# Editing a minibinder against a predicted phosphoribosyltransferase

The starting design was a 94-residue minibinder set against a predicted phosphoribosyltransferase from the Terrabacteria group.

Target sequence: MRFRDRREAGQRLAEALRDLEPEARAGQVVVLGIPRGGVVVAYEVARALEAPLDVVLAHKLGAPGNPELAIGAVAEDGTLWIDPLAVAELEIPPAYIEEETRRQQEELRRRAVRFRGLRPPVPVEGRTVVVVDDGIATGATMRVSLRSLRHRGAKRRIAAAPVAPPEMLPRVEAEADTVVVLYTPALFWAVGAFYEQFEQVSDEEVIALLEEAMAWGARS

Starting binder: GVYRLEGSYFGSGSDDDDDDSSNDFALPLKGTFDTDTLKLKLKPDSDDEKKVRAFDPVVLKLILRRLKRVFAEQQDDEMEIEADSFSLRAVRIQ

This is the structural model for those sequences.
Amino acid sequence: MRFRDRREAGQRLAEALRDLEPEARAGQVVVLGIPRGGVVVAYEVARALEAPLDVVLAHKLGAPGNPELAIGAVAEDGTLWIDPLAVAELEIPPAYIEEETRRQQEELRRRAVRFRGLRPPVPVEGRTVVVVDDGIATGATMRVSLRSLRHRGAKRRIAAAPVAPPEMLPRVEAEADTVVVLYTPALFWAVGAFYEQFEQVSDEEVIALLEEAMAWGARS
Amino acid sequence: GVYRLEGSYFGSGSDDDDDDSSNDFALPLKGTFDTDTLKLKLKPDSDDEKKVRAFDPVVLKLILRRLKRVFAEQQDDEMEIEADSFSLRAVRIQ
Repeated sequence: MRFRDRREAGQRLAEALRDLEPEARAGQVVVLGIPRGGVVVAYEVARALEAPLDVVLAHKLGAPGNPELAIGAVAEDGTLWIDPLAVAELEIPPAYIEEETRRQQEELRRRAVRFRGLRPPVPVEGRTVVVVDDGIATGATMRVSLRSLRHRGAKRRIAAAPVAPPEMLPRVEAEADTVVVLYTPALFWAVGAFYEQFEQVSDEEVIALLEEAMAWGARS
Repeated sequence: GVYRLEGSYFGSGSDDDDDDSSNDFALPLKGTFDTDTLKLKLKPDSDDEKKVRAFDPVVLKLILRRLKRVFAEQQDDEMEIEADSFSLRAVRIQ
């Protein structure tokens, strides 16, 4: 199964989330996209539900000498997750973790200004939050984002994506109240393999989608 | 005993930290682990050169250390070995 593009995938994902329509009409649903590609999918979900749209920002923490190897993740609000196995097996000093966390938080602050300008984040306390990505391969940013949203007082946290490998579902379920994935292929190697068109999404596209969503989201 | 391993390494693309998830991937892995000699043979089951390069020797070292710990505690005919960067299933093949 291959989606034509992120827009179509988002439209199909919105159909799977239609049970949220009454809650969304009551102003109780917020849709958050994981940038950059996840915001395109999230936009279609938010549009169908007429729910507010925002970004959710998180970065991986890289191992000493190997930034490609994630040892944890940090969310915009400072919510931190550290893989204790990686820390123990690689003997990672606490000082390294502190400095890497600070570095990544600094980058997240810059991204927040880029995407939101001076606007505050859409409030999530007491609401159902749907966190959307265009696919969940590693799940690190999805999981730390879900954990952050629990700390921020979200009433219910839904993780949603068009595609993810089946072994990722239990890991996401540990941090979410509900997981909605349209396709769980046994042979999964990259998110883009399940899309006919999967061009890189620009910051400008993300900003434009966030602005377009204000047409319905401002009523909430 | 000797175990056949199958699973995935979960990695990130190297070139765009600002695209948090779109360049993430699951790299299929195949191999064997001998619990008597502690010899691990594990390799990517993929032709994608970029993803194969992301399978760093440090990751193999982490996997080996986890296997040693898990198999020192228990050696069932079927075992699951999980960490945040990988997931492996092991089946005894004698």

A binder loop rich in aspartate and serine lay across the target's Lys60, Arg111, Asp133 and Asp134. The following strand paired its backbone with target Trp189, the second helix rested against target Leu85 and Glu89, and a later turn reached target Arg143 and Arg171.

All structures and outcomes here were computed, not measured, with each ranking reflecting how a model rated the predicted interface. Each candidate was made from the reference, the best design up to that point.

## Serine 22 to aspartate, alanine 83 to serine

This pair ranked worse than the starting design, and the binder could not be placed reliably. Its Ser22 had hydrogen-bonded to target Asp134, so an acid there may have been repelled, although the edit at 83 could also have contributed.

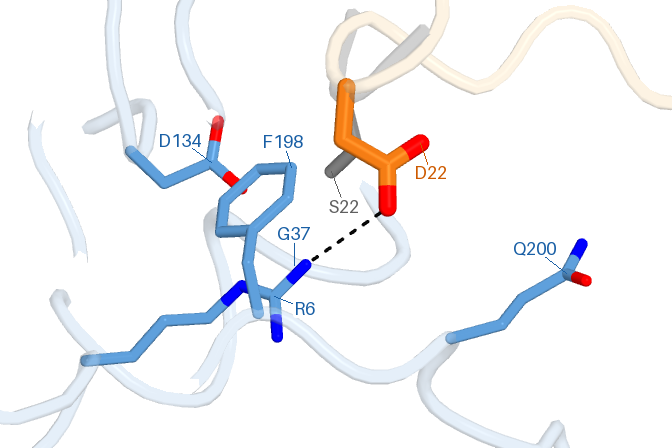
Serine 22 to aspartate near target Asp134 and Phe198, with the old side chain gray, the new one orange and target residues blue. The close-ups each come from a single predicted structure, whose polar contacts are dashed; some don't hold up in repeat predictions, and the text doesn't count them.

## Aspartate 24 to glutamine, aspartate 56 to glutamate, valine 58 to arginine

The candidate ranked lower, with an uncertain pose. Binder Asp24 had formed a salt bridge with target Lys60, which neutral glutamine cannot do. The other edits put longer side chains near target Asn66, so the cause remained open.

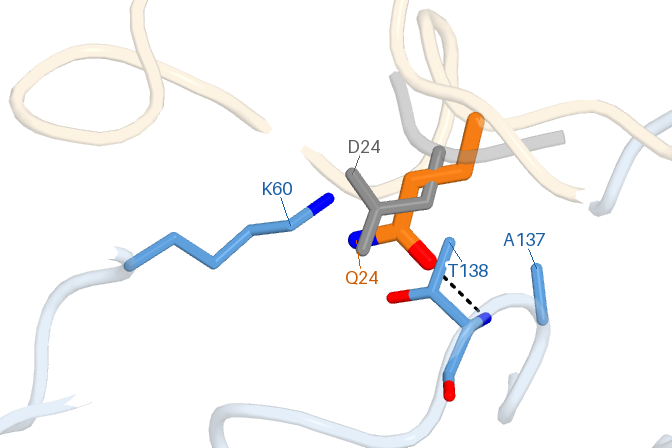
Aspartate 24 to glutamine beside target Lys60 and Thr138.

## Tyrosine 9 to serine, phenylalanine 10 to tyrosine, glutamate 82 to asparagine

The ranking hardly moved, and the edits were not kept. Binder Tyr10 still touched target Thr138 and hydrogen-bonded to Glu167, but lacked phenylalanine's packing against Met168 and Arg171. Gain and loss may have cancelled.

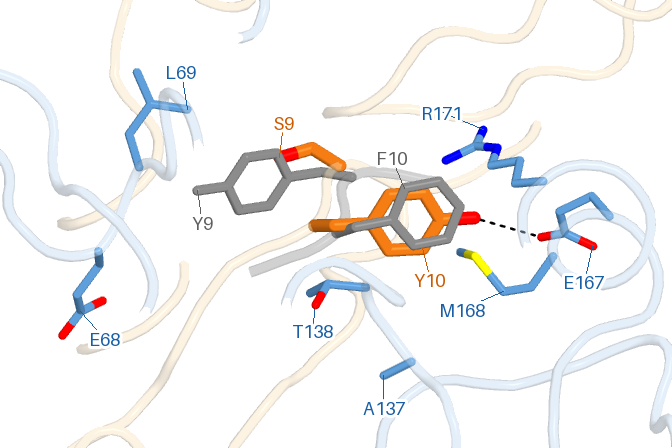
Phenylalanine 10 to tyrosine and tyrosine 9 to serine, with target Leu69, Thr138 and Glu167.

## Aspartate 20 to histidine, phenylalanine 25 to tryptophan

These edits were inferior by the score. Binder Asp20 had rested against target Thr141, and binder Phe25 against target Ala190. Larger side chains may have fitted poorly, but no dependable pose emerged to show it.

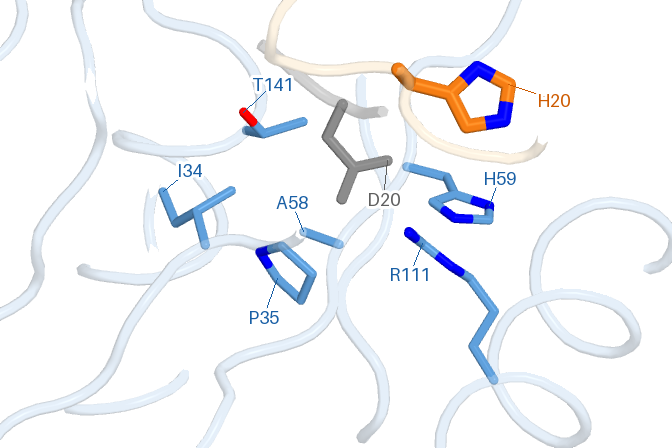
Aspartate 20 to histidine near target Arg111 and Thr141.

## Tyrosine 9 to isoleucine, aspartate 19 to tyrosine

This candidate ranked better and became the reference. Binder Asp19 had hydrogen-bonded to the backbone of target Arg36. Tyrosine instead lay against the target's His59, Lys60 and Thr141, with its backbone bonded to Arg111. Binder Ile9 made no lasting contact, so the new ring seemed the likelier contributor, though neither edit was tested alone. Nearby, binder Ser12 exchanged its hydrogen bond to target Lys60 for backbone pairing with Glu68.

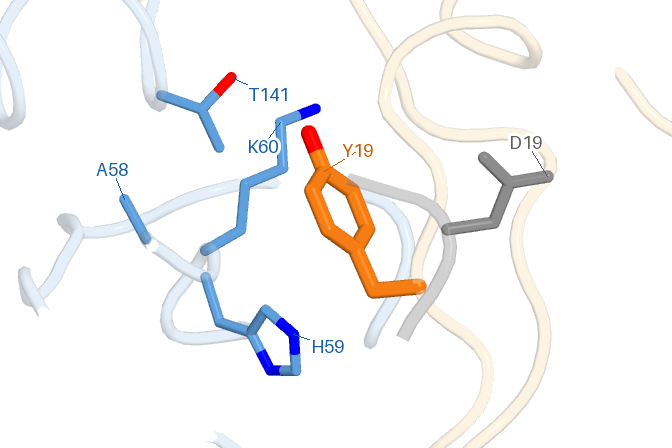
Aspartate 19 to tyrosine by target His59, Lys60 and Thr141, with the old binder laid onto the new pose.

## Aspartate 20 to asparagine, alanine 83 to glycine

The result ranked far lower and had no trustworthy pose. In the reference, binder Asp20 formed a salt bridge with target Arg36. Asparagine has a similar shape but no charge, so losing that attraction was one plausible cause.

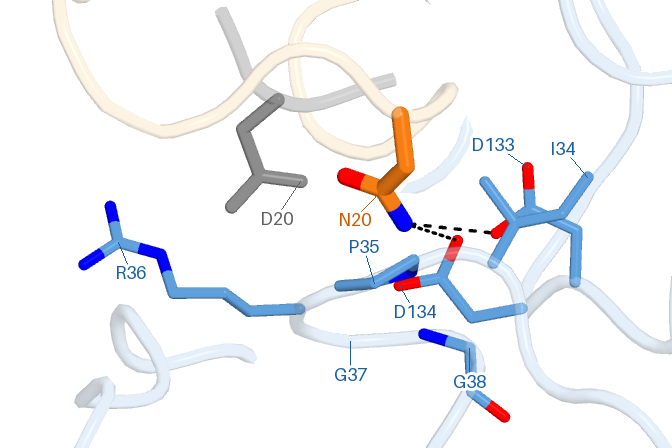
Aspartate 20 to asparagine near target Arg36 and Asp133.

## Aspartate 20 to glutamate, alanine 26 to leucine

Together these ranked worse. Binder Glu20 kept the bridge to target Arg36, and binder Leu26 added contact with target Ala137 and Pro165. However, binder Tyr19 came away from target Lys60 and Thr141, suggesting that the extra bulk disturbed the loop.

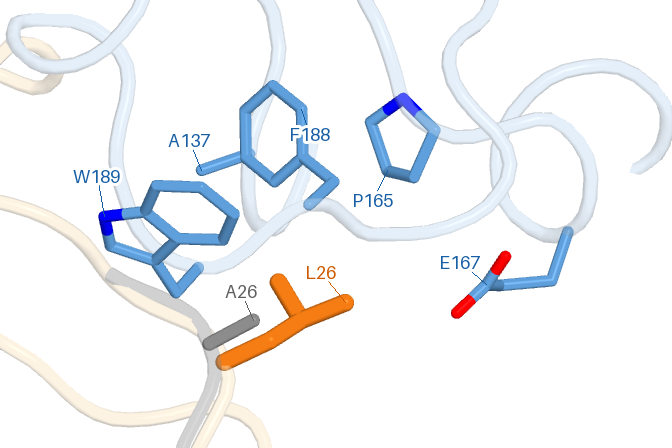
Alanine 26 to leucine among target Ala137, Pro165 and Phe188.

## Aspartate 17 to arginine, aspartate 18 to histidine

This candidate ranked about level with the reference, which stayed. Replacing binder Asp17 removed a like charge near target Glu107, while replacing binder Asp18 cost a salt bridge to target Arg36, perhaps an even trade.

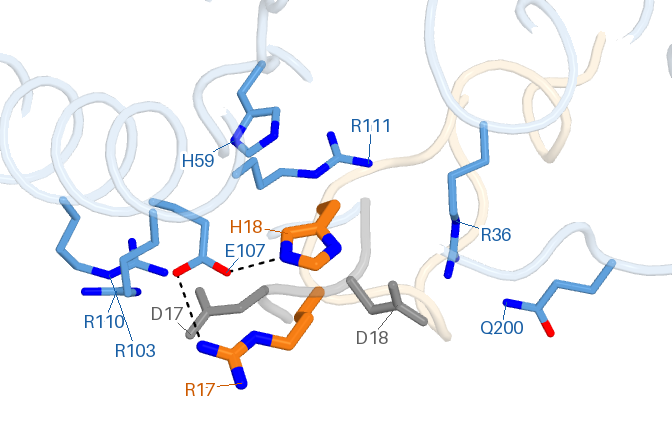
Aspartate 17 to arginine and aspartate 18 to histidine, with target Arg36, Glu107 and Arg111.

## Phenylalanine 10 to proline, phenylalanine 86 to tyrosine

A lower ranking followed. Binder Pro10 touched target Thr138 but no longer reached Glu167 or Met168, and binder position 86 lost its backbone bond to target Arg171. Proline also lacks a backbone amide hydrogen and may have unsettled the first strand.

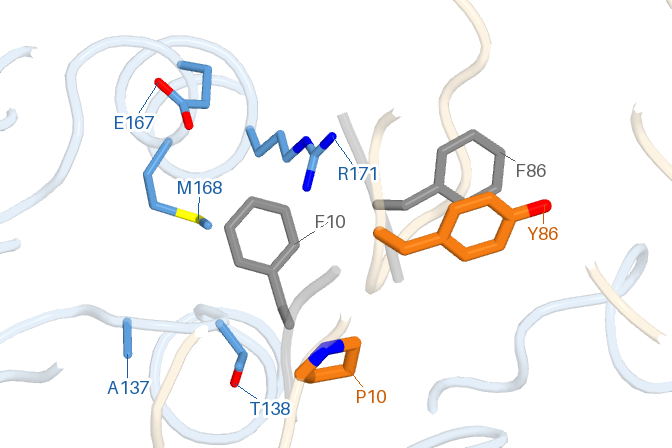
Phenylalanine 10 to proline and phenylalanine 86 to tyrosine, with target Thr138, Glu167 and Arg171.

## Tyrosine 19 to phenylalanine, serine 22 to arginine, arginine 53 to glycine

The trio proved inferior by the score. Binder Phe19 kept target His59 and met Glu107, but left Lys60 and Thr141. Binder Arg22 gave up serine's bond to target Asp134 and brought positive charge close to target Arg6. Either change could have hurt; binder position 53 had no stable contact before or after.

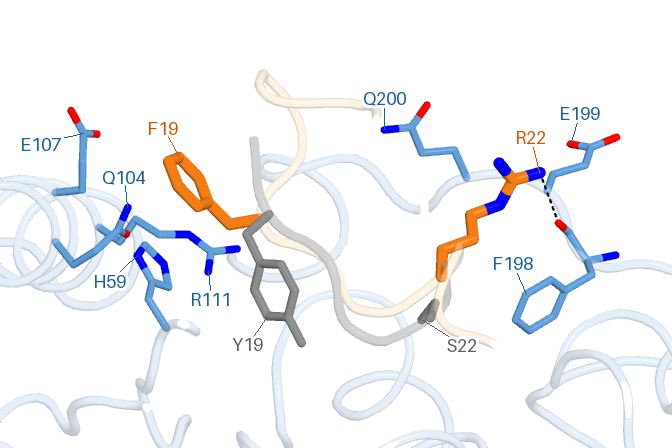
Tyrosine 19 to phenylalanine and serine 22 to arginine, with target His59, Glu107 and Phe198.

## Aspartate 17 to arginine, lysine 51 to methionine, valine 59 to threonine

The ranking was essentially unchanged, so the reference stood. Binder Met51 could not supply lysine's hydrogen bond to the backbone of target Trp189. Binder Thr59 traded packing against target Leu69 for a hydrogen bond to Asn66, possibly compensating.

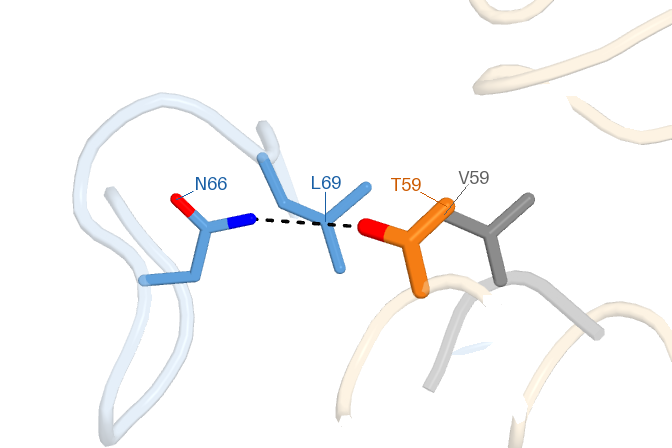
Valine 59 to threonine beside target Asn66 and Leu69.

## Serine 12 to aspartate, serine 22 to aspartate, lysine 51 to leucine

This combination ranked lower. Binder Asp22 gained a salt bridge to target Arg6 but sat close to the target's Asp133 and Asp134, where repulsion may have outweighed it. The other edits lost contact with target Lys60 and Trp189.

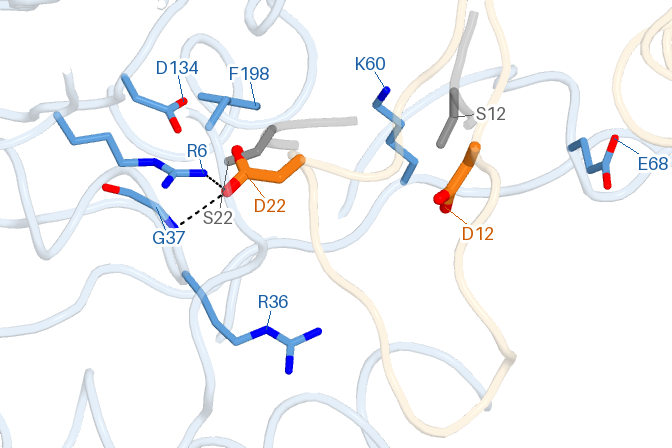
Serines 22 and 12 to aspartate, with target Arg6, Glu68 and Asp134.

## Serine 22 to aspartate, glutamate 82 to aspartate

The candidate ranked far worse, and its placement was unreliable. It again put an acid where serine had bonded to target Asp134. Shortening binder Glu82 may also have broken its salt bridge with target Arg171.

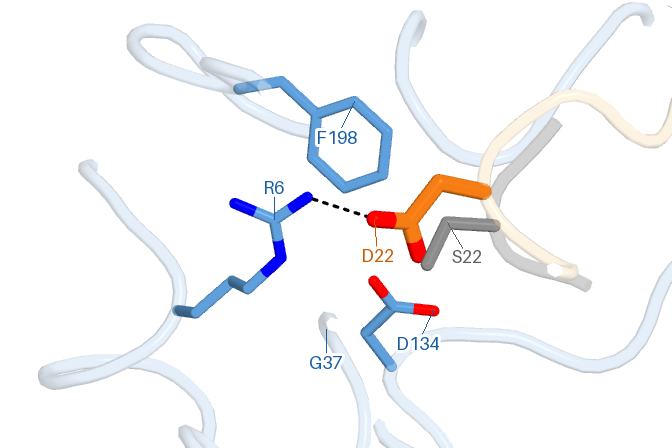
Serine 22 to aspartate near target Arg6, Gly37 and Asp134.

## Lysine 51 to glutamine, arginine 65 to lysine, alanine 83 to glycine

These edits roughly tied with the reference and were dropped. Binder Lys65 preserved the salt bridge to target Glu89, while binder Gln51 only grazed target Trp189. Binder Gly83 kept the bond to target Arg171, which used the backbone and needed no side chain.

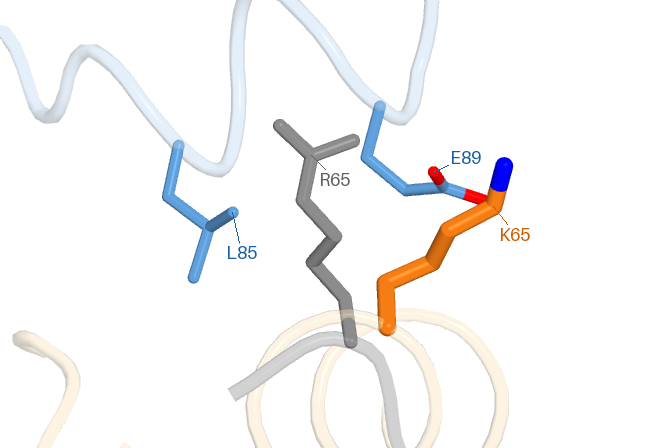
Arginine 65 to lysine beside target Leu85 and Glu89.

## Aspartate 56 to asparagine, arginine 65 to asparagine, glutamine 74 to serine

Superior by the score, this candidate became the reference. Binder Asn56 held on to target Asn66 and added a hydrogen bond to the backbone of Gly65, plausibly because an amide can donate where aspartate only accepts. Binder Asn65 replaced the salt bridge to target Glu89 with a bond to its backbone, and binder Ser74 made no regular contact. The binder's Phe25 and Ala54 also settled against target Glu68. No single edit could be credited.

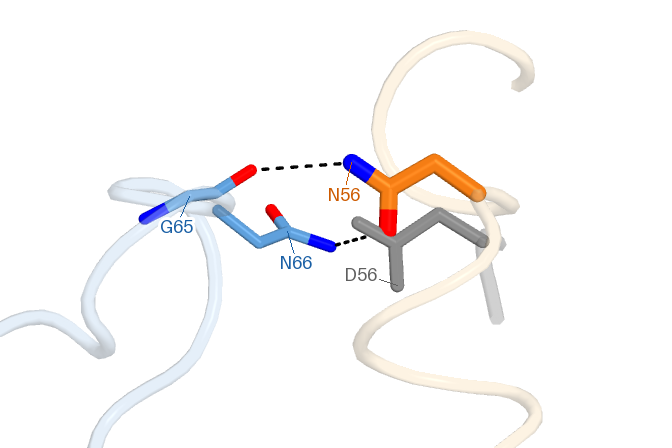
Aspartate 56 to asparagine beside target Gly65 and Asn66.

## Isoleucine 9 to phenylalanine, serine 12 to alanine, alanine 83 to glycine

This set ranked far higher, and all three edits were carried forward. Binder Phe9 reached target Leu69, which isoleucine had not. Binder Ala12 kept its contact with target Lys60 and its backbone pairing with Glu68, and now nestled against Glu68 too. Binder Gly83 retained its bond to target Arg171.

Elsewhere, binder Tyr19 left target His59 and Thr141 and bonded to the backbone of Pro67, while binder Leu62 gained contact with target Leu69. A closer fit along this target loop may explain the joint gain.

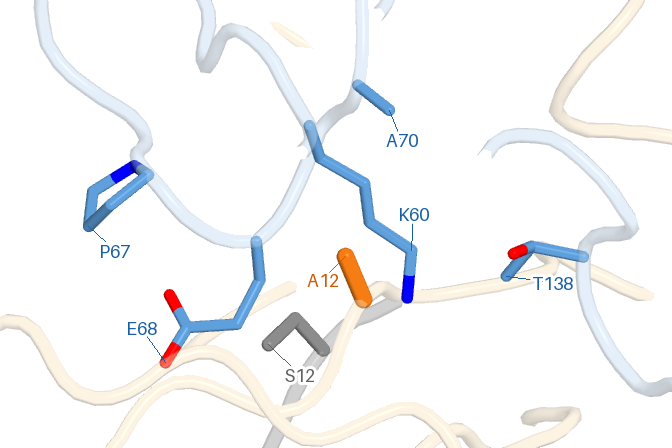
Serine 12 to alanine among target Lys60, Pro67 and Glu68.

## Aspartate 17 to leucine, tyrosine 19 to glycine

The pair ranked worse. Glycine removed the ring that lay against target Lys60 and the hydroxyl that bonded to Pro67. That probably mattered more than replacing binder Asp17, which had only brushed target Arg103.

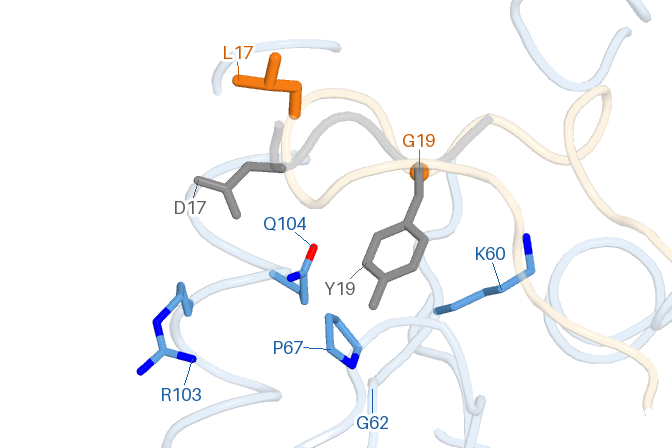
Tyrosine 19 to glycine and aspartate 17 to leucine, with target Lys60, Pro67 and Arg103.

## The resulting design and what the target wants

The best design ranked far better than the start. It carried isoleucine 9 to phenylalanine (originally tyrosine), serine 12 to alanine, aspartate 19 to tyrosine, aspartate 56 to asparagine, arginine 65 to asparagine, glutamine 74 to serine and alanine 83 to glycine.

Final binder: GVYRLEGSFFGAGSDDDDYDSSNDFALPLKGTFDTDTLKLKLKPDSDDEKKVRAFNPVVLKLILNRLKRVFAESQDDEMEIEGDSFSLRAVRIQ

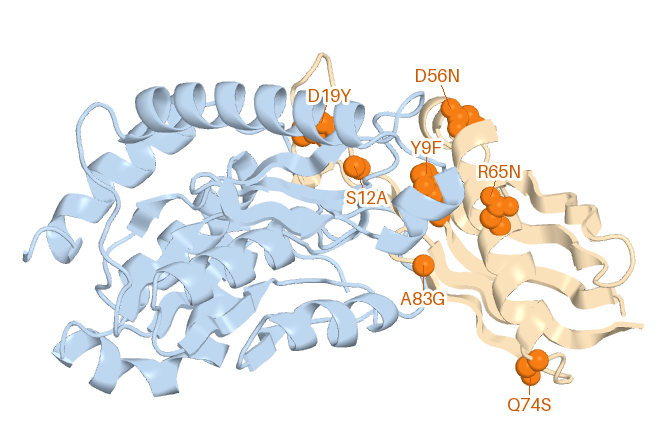
The final complex, target pale blue and binder pale orange, with side chains that differ from the start as orange spheres.

Because edits always came in groups, preferences at single positions remain inferences. Along the target's stretch from Lys60 to Leu69, the predictions favored a binder with phenylalanine at 9, a small alanine at 12, tyrosine at 19 and a hydrogen-bonding amide at 56.

They also favored keeping binder Asp20 and Asp24 opposite target Arg36 and Lys60, a small neutral Ser22 beside target Asp134, and an aromatic ring at 10 against target Thr138. Backbone bonds from binder positions 26 and 83 held target Trp189 and Arg171, while either a basic side chain or asparagine at binder position 65 suited target Glu89.

The binder changes to avoid, by these predictions, were a charge of either sign at 22, replacing Asp20 or Tyr19, and proline at 10.